# Fitting a nanobody to the Veg protein

The surface this nanobody covers on Veg, a protein from Bacillota, comprises a helix at the start of the chain, a short helix farther along, and neighbouring strands and loops.

Target sequence: MAGKEVLATIREDLEARVGQKVRLRANRGRKKILEKTGILEKTYPNIFVIRLEESRSPERRISFSYTDVLTNTVELTIEGENGIKRLGTRG

Starting nanobody: QVQLVESGGRLVQTGGSLRLSCAASGDTFSILAVGWFRQAPGKEREFVAAINIKGGITYYADSVAGRFTISRDNAKNTVALQMNSLKPEDTAIYYCAAMVGPDIEELFKYWGQGTQVTVSS

Backbone model:
């Protein structure tokens, strides 16, 4: 299946960063943009889960597919030792 | 419908550099991502690099990370693969491919015919 390796590459990048703080920017449909921070909690074969950082309520969880990352439907930025680093490399 | 044409493949020496180009025509506004793939004789086709068109975010196979750079020129409807520090194991036919929808069963629907890259010792 062509393209399976691309999704696996994205999954492997995320697996290496489980537990790290992420910022996400995602199209929620109907022209609404979700911008939140959270912790990359877990990866599964087809999706990954982010536990959102929220100040007023129990933290919610949200999931995305690896295709969502590939198409830039969700854009992830990982906080690293040297500041903020976007998942993948900017072109 | 989308048509893709690769160019730039040739014979180079180990340690050399080469730039491949992928020109897109047809329904180019539908393209969400472009990938480069390669197939060496007797091996399965493997992923090399990909770029999403809207965000410009890139992804690389471990075997080429740090040596290859994928880039886009949306005005010319082209995607390029800059290959540096070439090794004999990079010898392959290189294909570009386009993703136009989120169909997980066929992520990259349109493919070029390929361009041969040969890296000599």
């Amino acid at each position: 299946m062509a393209g399976k390796e691309v999704l696996a590459t994205i999954r492997e990048d995320l697996e290496a960063r489980v537990g790290q703080k992420v910022r996400l920017r995602a199209n929620r449909g109907r022209k609404k943009i979700l911008e939140k921070t959270g912790i990359l909690e877990k990866t599964y074969p087809n999706i990954f889960v982010i536990r959102l950082e929220e100040s007023r309520s129990p933290e919610r969880r949200i999931s995305f597919s690896y295709t969502d990352v590939l198409t830039n439907t969700v854009e992830l930025t990982i906080e690293g030792e040297n500041g903020i680093k976007r998942l993948g490399t900017r072109g | 419908q989308v048509q893709l044409v690769e160019s730039g493949g040739r014979l180079v020496q180990t340690g050399g550099s080469l730039r491949l180009s992928c020109a897109a025509s047809g329904d180019t506004f539908s393209i969400l991502a472009v990938g480069w793939f390669r197939q060496a004789p007797g091996k399965e086709r493997e992923f090399v690099a990909a770029i999403n068109i809207k965000g410009g975010i890139t992804y690389y196979a471990d075997s080429v990370a740090g040596r290859f750079t994928i880039s886009r020129d949306n005005a010319k409807n082209t995607v390029a693969l800059q290959m540096n520090s070439l090794k004999p194991e990079d010898t392959a036919i290189y294909y570009c491919a386009a993703m136009v929808g989120p169909d997980i069963e066929e992520l990259f629907k349109y493919w070029g015919q390929g361009t041969q890259v040969t890296v000599s010792s």

All structures and binding outcomes here come from computation, not experiment. Numbering runs sequentially along each chain, without an antibody scheme. Replacements are always in the binder, and each design is built on and compared with the best so far, called the current lead.

## 1. I57F and M99V

Problem: Binder I57 in CDR2 touches target R86, G88 and R90, while M99 in CDR3 touches target L70 and T71. Is there any binding benefit from I57F with M99V?

Solution: Yes, a large predicted benefit. F57 lies against target E75 and R86, and V99 only grazes L70 and T71. The flat ring may suit those long side chains, though credit cannot be divided. Both replacements enter the current lead.

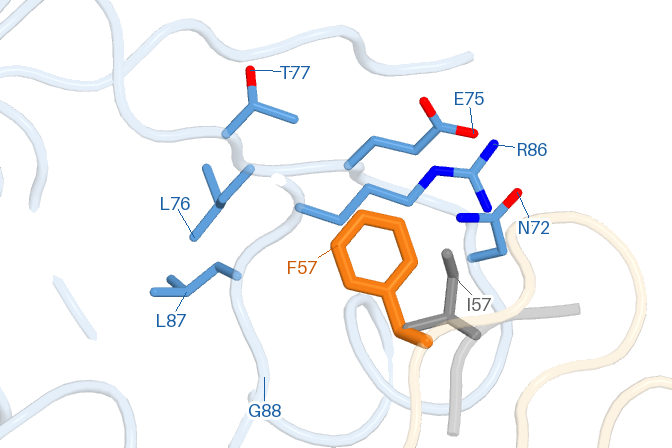
I57F near target E75 and R86, with the old side chain gray, the new one orange and target residues blue. Throughout, dashed lines are the polar contacts of just the one model drawn; some don't hold up in repeat predictions, and the text doesn't count them.

## 2. F57Y and V99A

Problem: Binder F57 meets target E75 and R86, and V99 grazes target L70 and T71. Which word describes the predicted binding consequence of F57Y with V99A?

Solution: Decline, a large one. Y57 adds a hydrogen bond to target R86, but A99 makes no lasting contact. Either the added hydroxyl or the smaller side chain could be responsible.

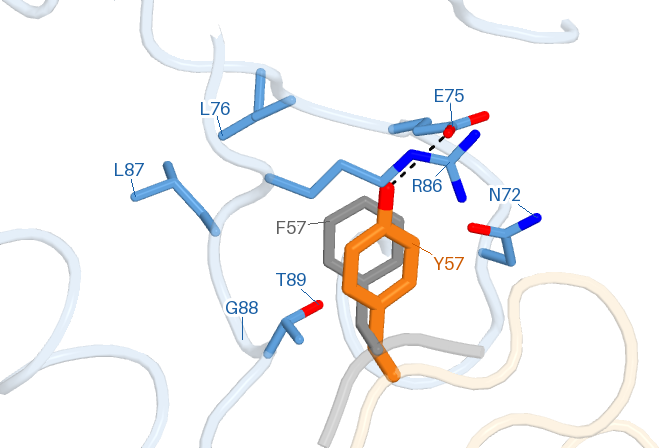
F57Y beside target E75 and R86.

## 3. T58P and F108Y

Problem: Binder T58 in CDR2 forms a backbone hydrogen bond with target T89, and F108 in CDR3 covers target A2, G3, V6 and L70. With T58P and F108Y, should we expect improvement?

Solution: No, expect a steep decline. Proline, lacking a backbone NH, loses the bond, and Y108 keeps only target G3 and V6. Both losses may contribute.

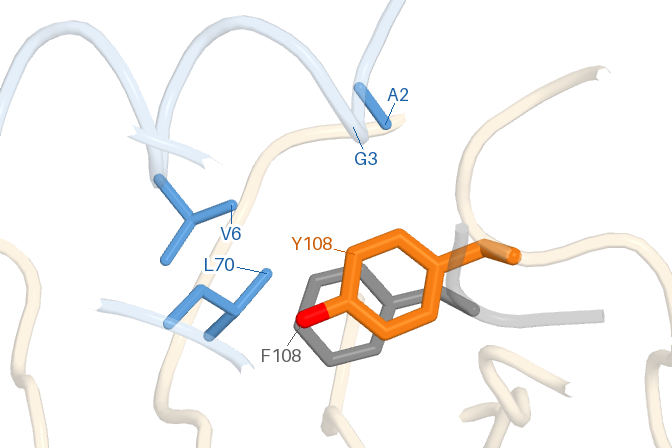
F108Y among target A2, G3, V6 and L70.

## 4. K54R

Problem: Binder K54 in CDR2 rests against target N72. Is the interaction likely to be reinforced by K54R?

Solution: No, likely left about as is. Arginine keeps that contact and the positive charge, so the two seem interchangeable here. The current lead retains K54.

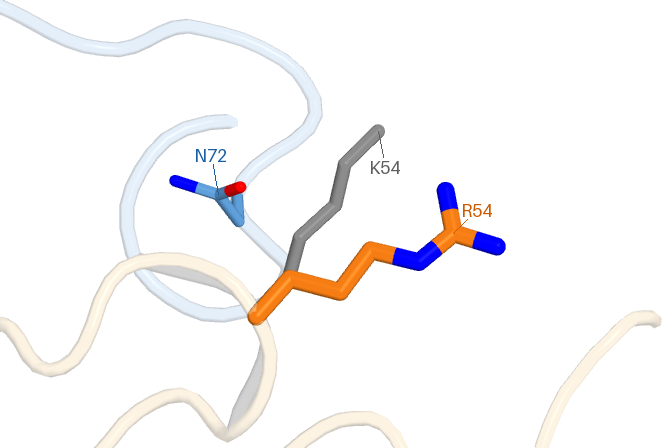
K54R next to target N72.

## 5. F57Y and I104P

Problem: Binder F57 meets target E75 and R86, and I104 in CDR3 touches target T67. Does F57Y with I104P offer any binding benefit?

Solution: None; the pair is a predicted liability. Y57 again bonds to target R86 and also reaches L87, while P104 loses steady contact. Both tyrosine designs fall behind, but each has a second replacement that may explain it.

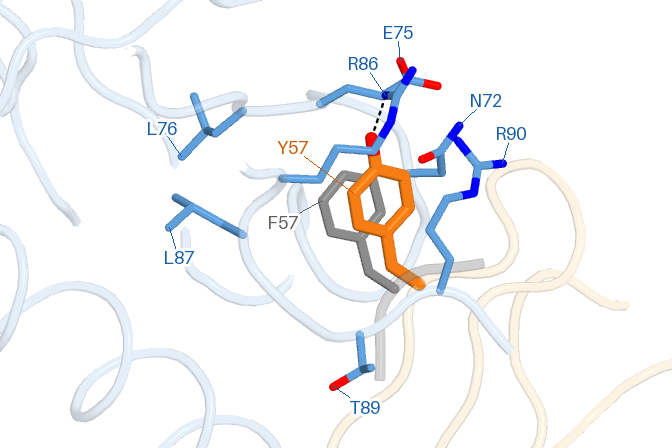
F57Y near target E75, R86 and L87.

## 6. V99N and F108V

Problem: Binder V99 grazes target L70 and T71, and F108 covers target A2, G3, V6 and L70. What is the predicted binding consequence of V99N with F108V?

Solution: Decline, and a severe one. No reliable placement emerges, so new contacts are unknown. Removing a ring and adding a polar amide plausibly spoils a nonpolar contact.

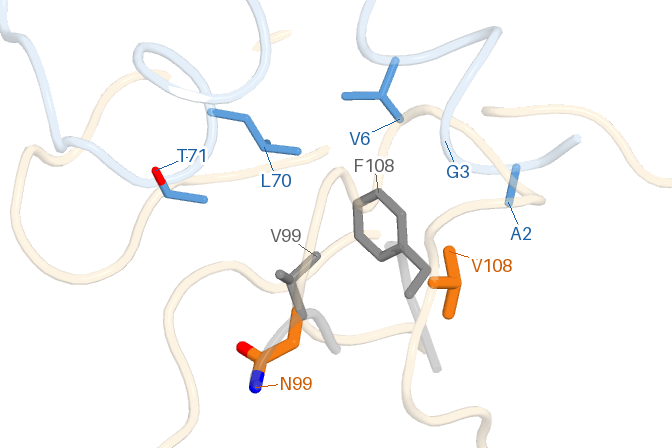
F108V and V99N laid onto the earlier pose, near target V6, L70 and T71.

## 7. A33L

Problem: Binder A33 in CDR1 sits against target L70. If we introduce A33L, should we expect the binder to improve?

Solution: No, expect a large decline. L33 still touches target L70, but the binder shifts, and its framework F47 loses a backbone hydrogen bond to target E5. There seems to be too little room for leucine.

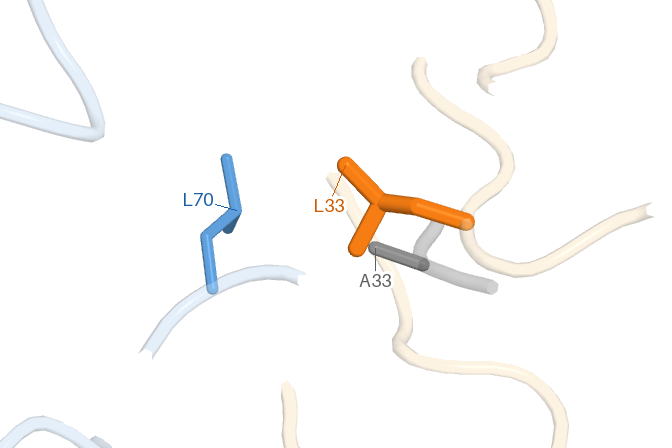
A33L against target L70.

## 8. N52E and T58E

Problem: Binder N52 in CDR2 hydrogen-bonds to the target V69 backbone and touches N72, while T58 pairs with target T89. Are N52E and T58E likely to reinforce the interaction?

Solution: No, they likely undermine it badly. The binder docks differently, with E52 at target K4, E5 and V6, and E58 making no stable contact. The original site may accommodate the added charges poorly.

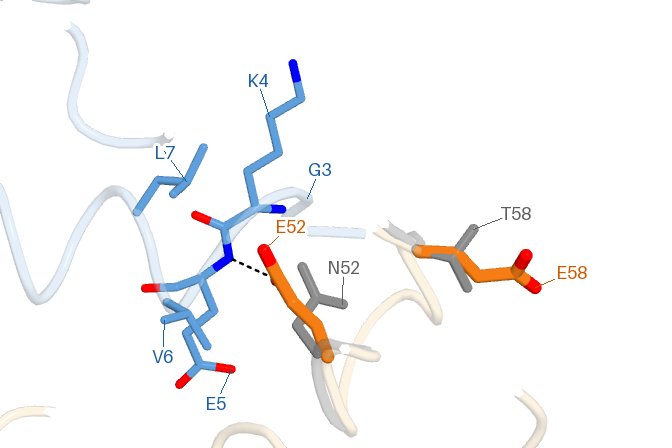
N52E and T58E near target K4, E5 and V6, with the old binder laid onto the new pose.

## 9. A33V and G55Y

Problem: Binder A33 touches target L70, and the backbone of G55 in CDR2 hydrogen-bonds to target N72 and R86. Any binding benefit from A33V with G55Y?

Solution: None; they are a major predicted liability. V33 still meets target L70, and Y55 touches N72 but loses both bonds. Crowding at 33, as with leucine, or the loss of glycine's flexibility could explain it.

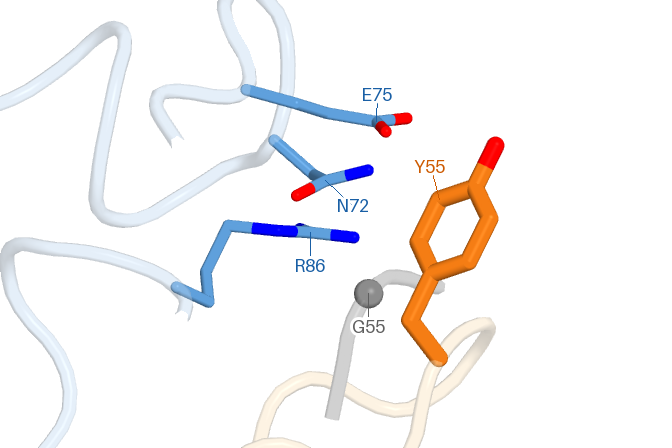
G55Y near target N72, E75 and R86.

## 10. N52K

Problem: Binder N52 bonds to the target V69 backbone and touches N72. What verdict sums up the predicted effect of N52K on binding?

Solution: Decline, by a wide margin. K52 keeps the V69 bond and adds one to target N72, and binder K54 gains a salt bridge with target E75. Yet framework contacts with target V6 and T9 disappear, so the longer side chain may disturb the fit elsewhere.

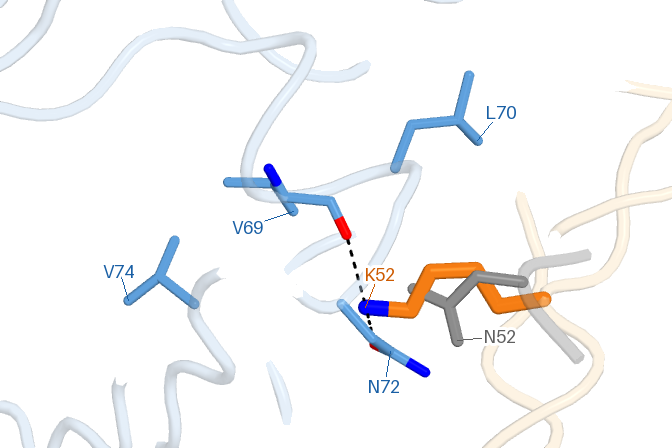
N52K beside target V69, L70 and N72.

## 11. N52W and F57I

Problem: Binder N52 meets target V69 and N72, and F57 meets target E75 and R86. Should we expect improvement from N52W with F57I?

Solution: No, expect a sharp decline, with no dependable docking arrangement. Tryptophan may be too bulky for asparagine's place, although losing the ring at 57 could matter too.

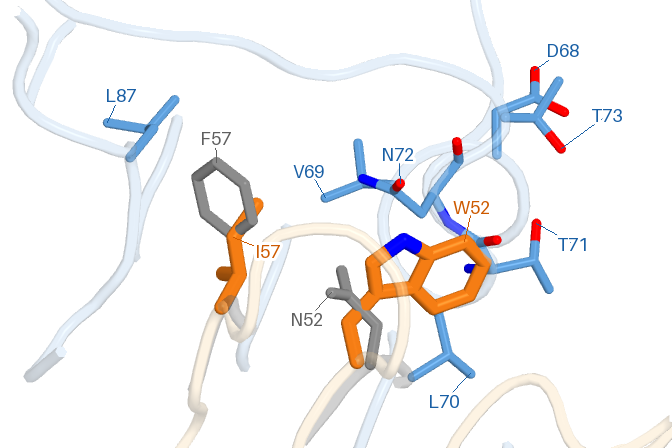
F57I and N52W laid onto the earlier pose, near target V69, N72 and L87.

## 12. T58L

Problem: Binder T58 shares a backbone hydrogen bond with target T89. Is T58L likely to reinforce the interaction?

Solution: No, it likely undermines it. That bond survives, while binder G55 loses its bond to target N72. The contacts offer no clear explanation.

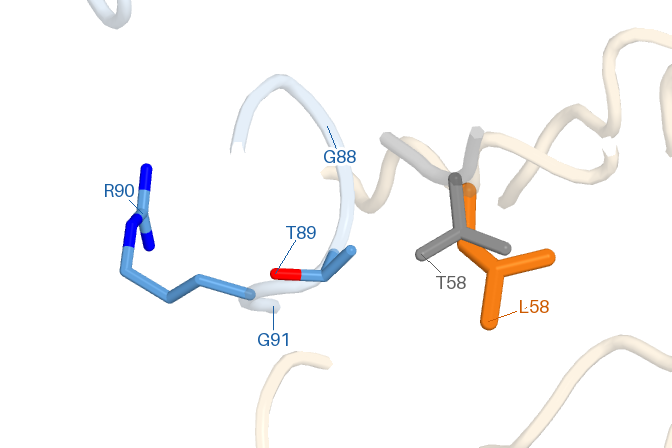
T58L alongside target G88 and T89.

## 13. A33F and Y59W

Problem: Binder A33 touches target L70, and Y59 in CDR2 touches target I10, V69 and G88. Is there a binding benefit from A33F with Y59W?

Solution: None; the pair is a serious predicted liability, and the binder's position becomes uncertain. Phenylalanine fits the pattern of apparent crowding at 33, but tryptophan may contribute as well.

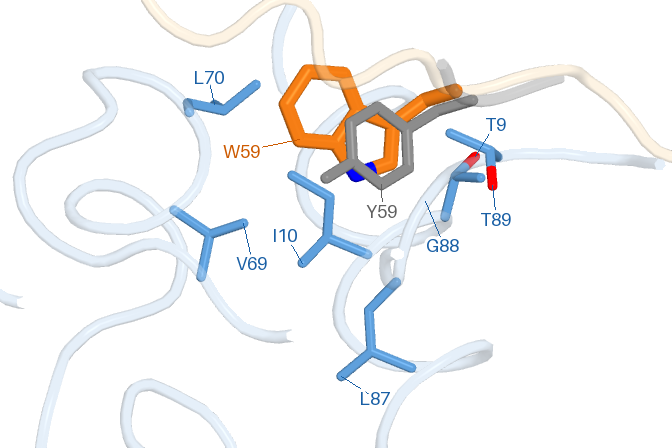
Y59W near target I10, V69 and G88.

## 14. N52Q and L107P

Problem: Binder N52 meets target V69 and N72, and L107 in CDR3 touches target G3 and L7. Which word captures the predicted binding consequence of N52Q with L107P?

Solution: Decline. Q52 adds a hydrogen bond to target R86, and P107 trades target G3 for L70. The binder shifts and loses framework contacts with target V6 and T9, as with N52K, so length at 52 may be involved.

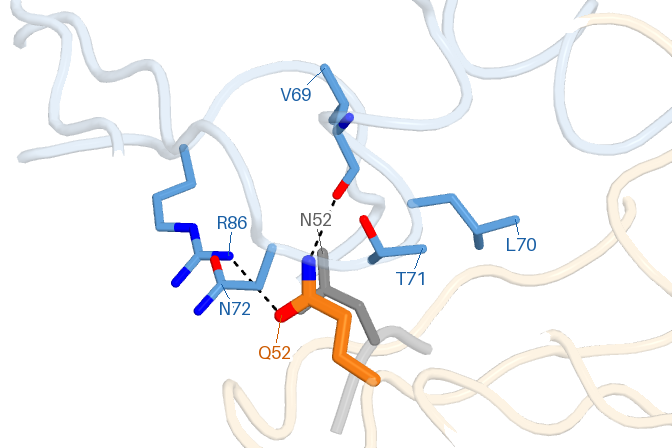
N52Q near target V69, N72 and R86.

## 15. T58I and L107I

Problem: Binder T58 pairs with target T89, and L107 touches target G3 and L7. If we introduce T58I and L107I, should we expect improvement?

Solution: No, expect a large decline. Both positions keep their contacts, though binder F108 loses target A2. So small a difference does not readily explain the drop.

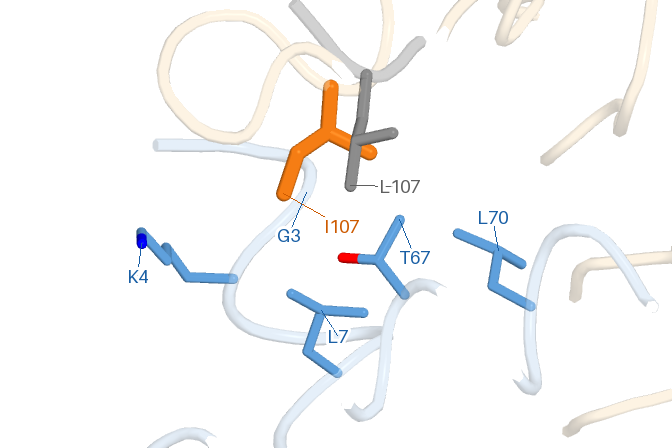
L107I beside target G3 and L7.

## 16. N52R and K54R

Problem: Binder N52 bonds to the target V69 backbone, and both it and K54 touch target N72. Is the interaction likely to be reinforced by N52R with K54R?

Solution: No, likely greatly undermined, with no trustworthy pose. Since K54R alone changes little, suspicion falls on R52, another residue longer than asparagine.

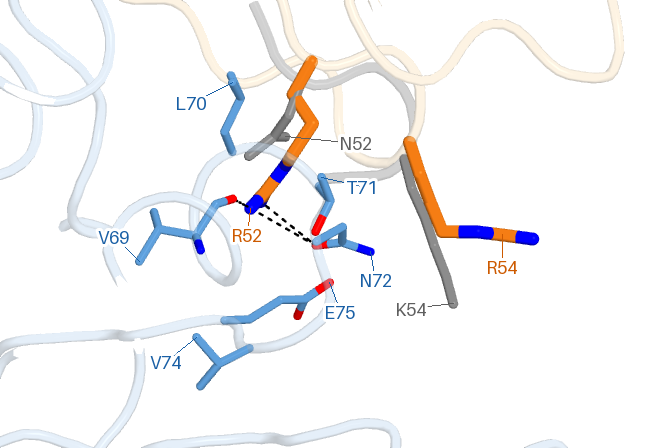
N52R and K54R near target V69, N72 and E75.

## 17. F108Y

Problem: Binder F108 covers target A2, G3, V6 and L70. Any binding benefit from F108Y alone?

Solution: None; it is a large predicted liability. Y108 retains only target G3. This nonpolar patch probably cannot accommodate a hydroxyl, which could also account for design 3.

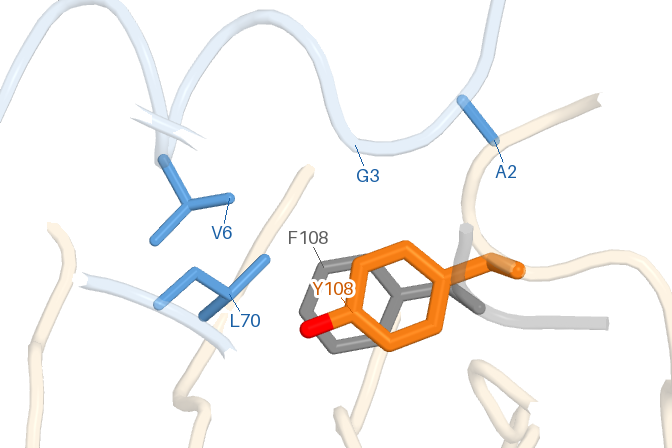
F108Y facing target A2, G3, V6 and L70.

## 18. Y59I

Problem: Binder Y59 touches target I10, V69 and G88. What is the predicted binding consequence of Y59I?

Solution: Improvement. I59 lies along the target helix at T9, I10 and D13, and binder F57 now reaches target I10 and V69. The smaller side chain may make room for that ring, outweighing lost backbone bonds to target N72 and T89. Y59I joins the current lead.

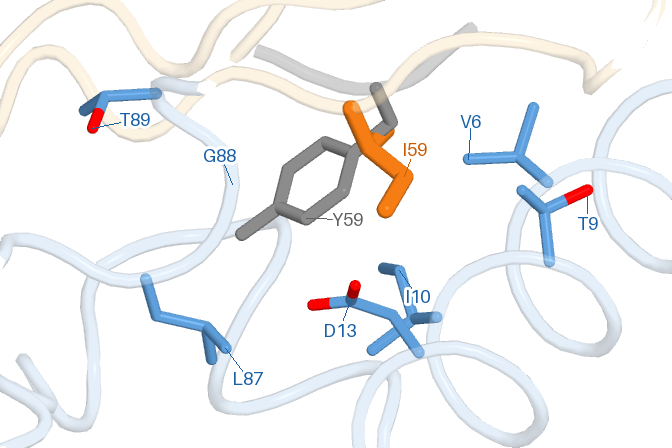
Y59I against target T9, I10 and D13.

## What this target wants

Design 18 is the best overall, carrying I57F, M99V and Y59I. Its interface is modelled with confidence, and its predicted binding far exceeds that of the start.

Final nanobody: QVQLVESGGRLVQTGGSLRLSCAASGDTFSILAVGWFRQAPGKEREFVAAINIKGGFTIYADSVAGRFTISRDNAKNTVALQMNSLKPEDTAIYYCAAVVGPDIEELFKYWGQGTQVTVSS

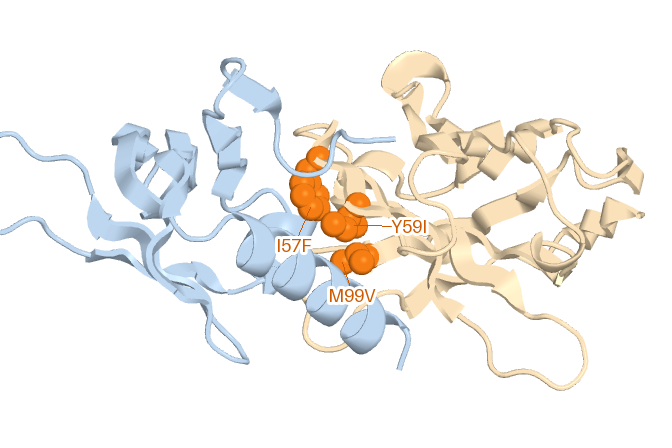
The final complex, with the target pale blue, the binder pale orange and side chains that differ from the start as orange spheres.

The predictions favor nonpolar packing along the target's first helix and around V69 and L70. Binder F108 covers target A2, G3, V6 and L70, supported by F37, F47, L107 and W111. Isoleucine at binder 59 meets the helix, and phenylalanine at 57 rests on target I10, V69 and L87, though F57 and V99 are only shown to help as a pair.

They also favor compact residues near target V69 to N72: alanine at binder 33, asparagine at 52 and, less certainly, glycine at 55. Position 54 accepts lysine or arginine, and threonine remains the preferred residue at 58. Avoid bulk at 33, longer side chains at 52 and a hydroxyl at 108. Here, extra hydrogen bonds are no guarantee of better predicted binding.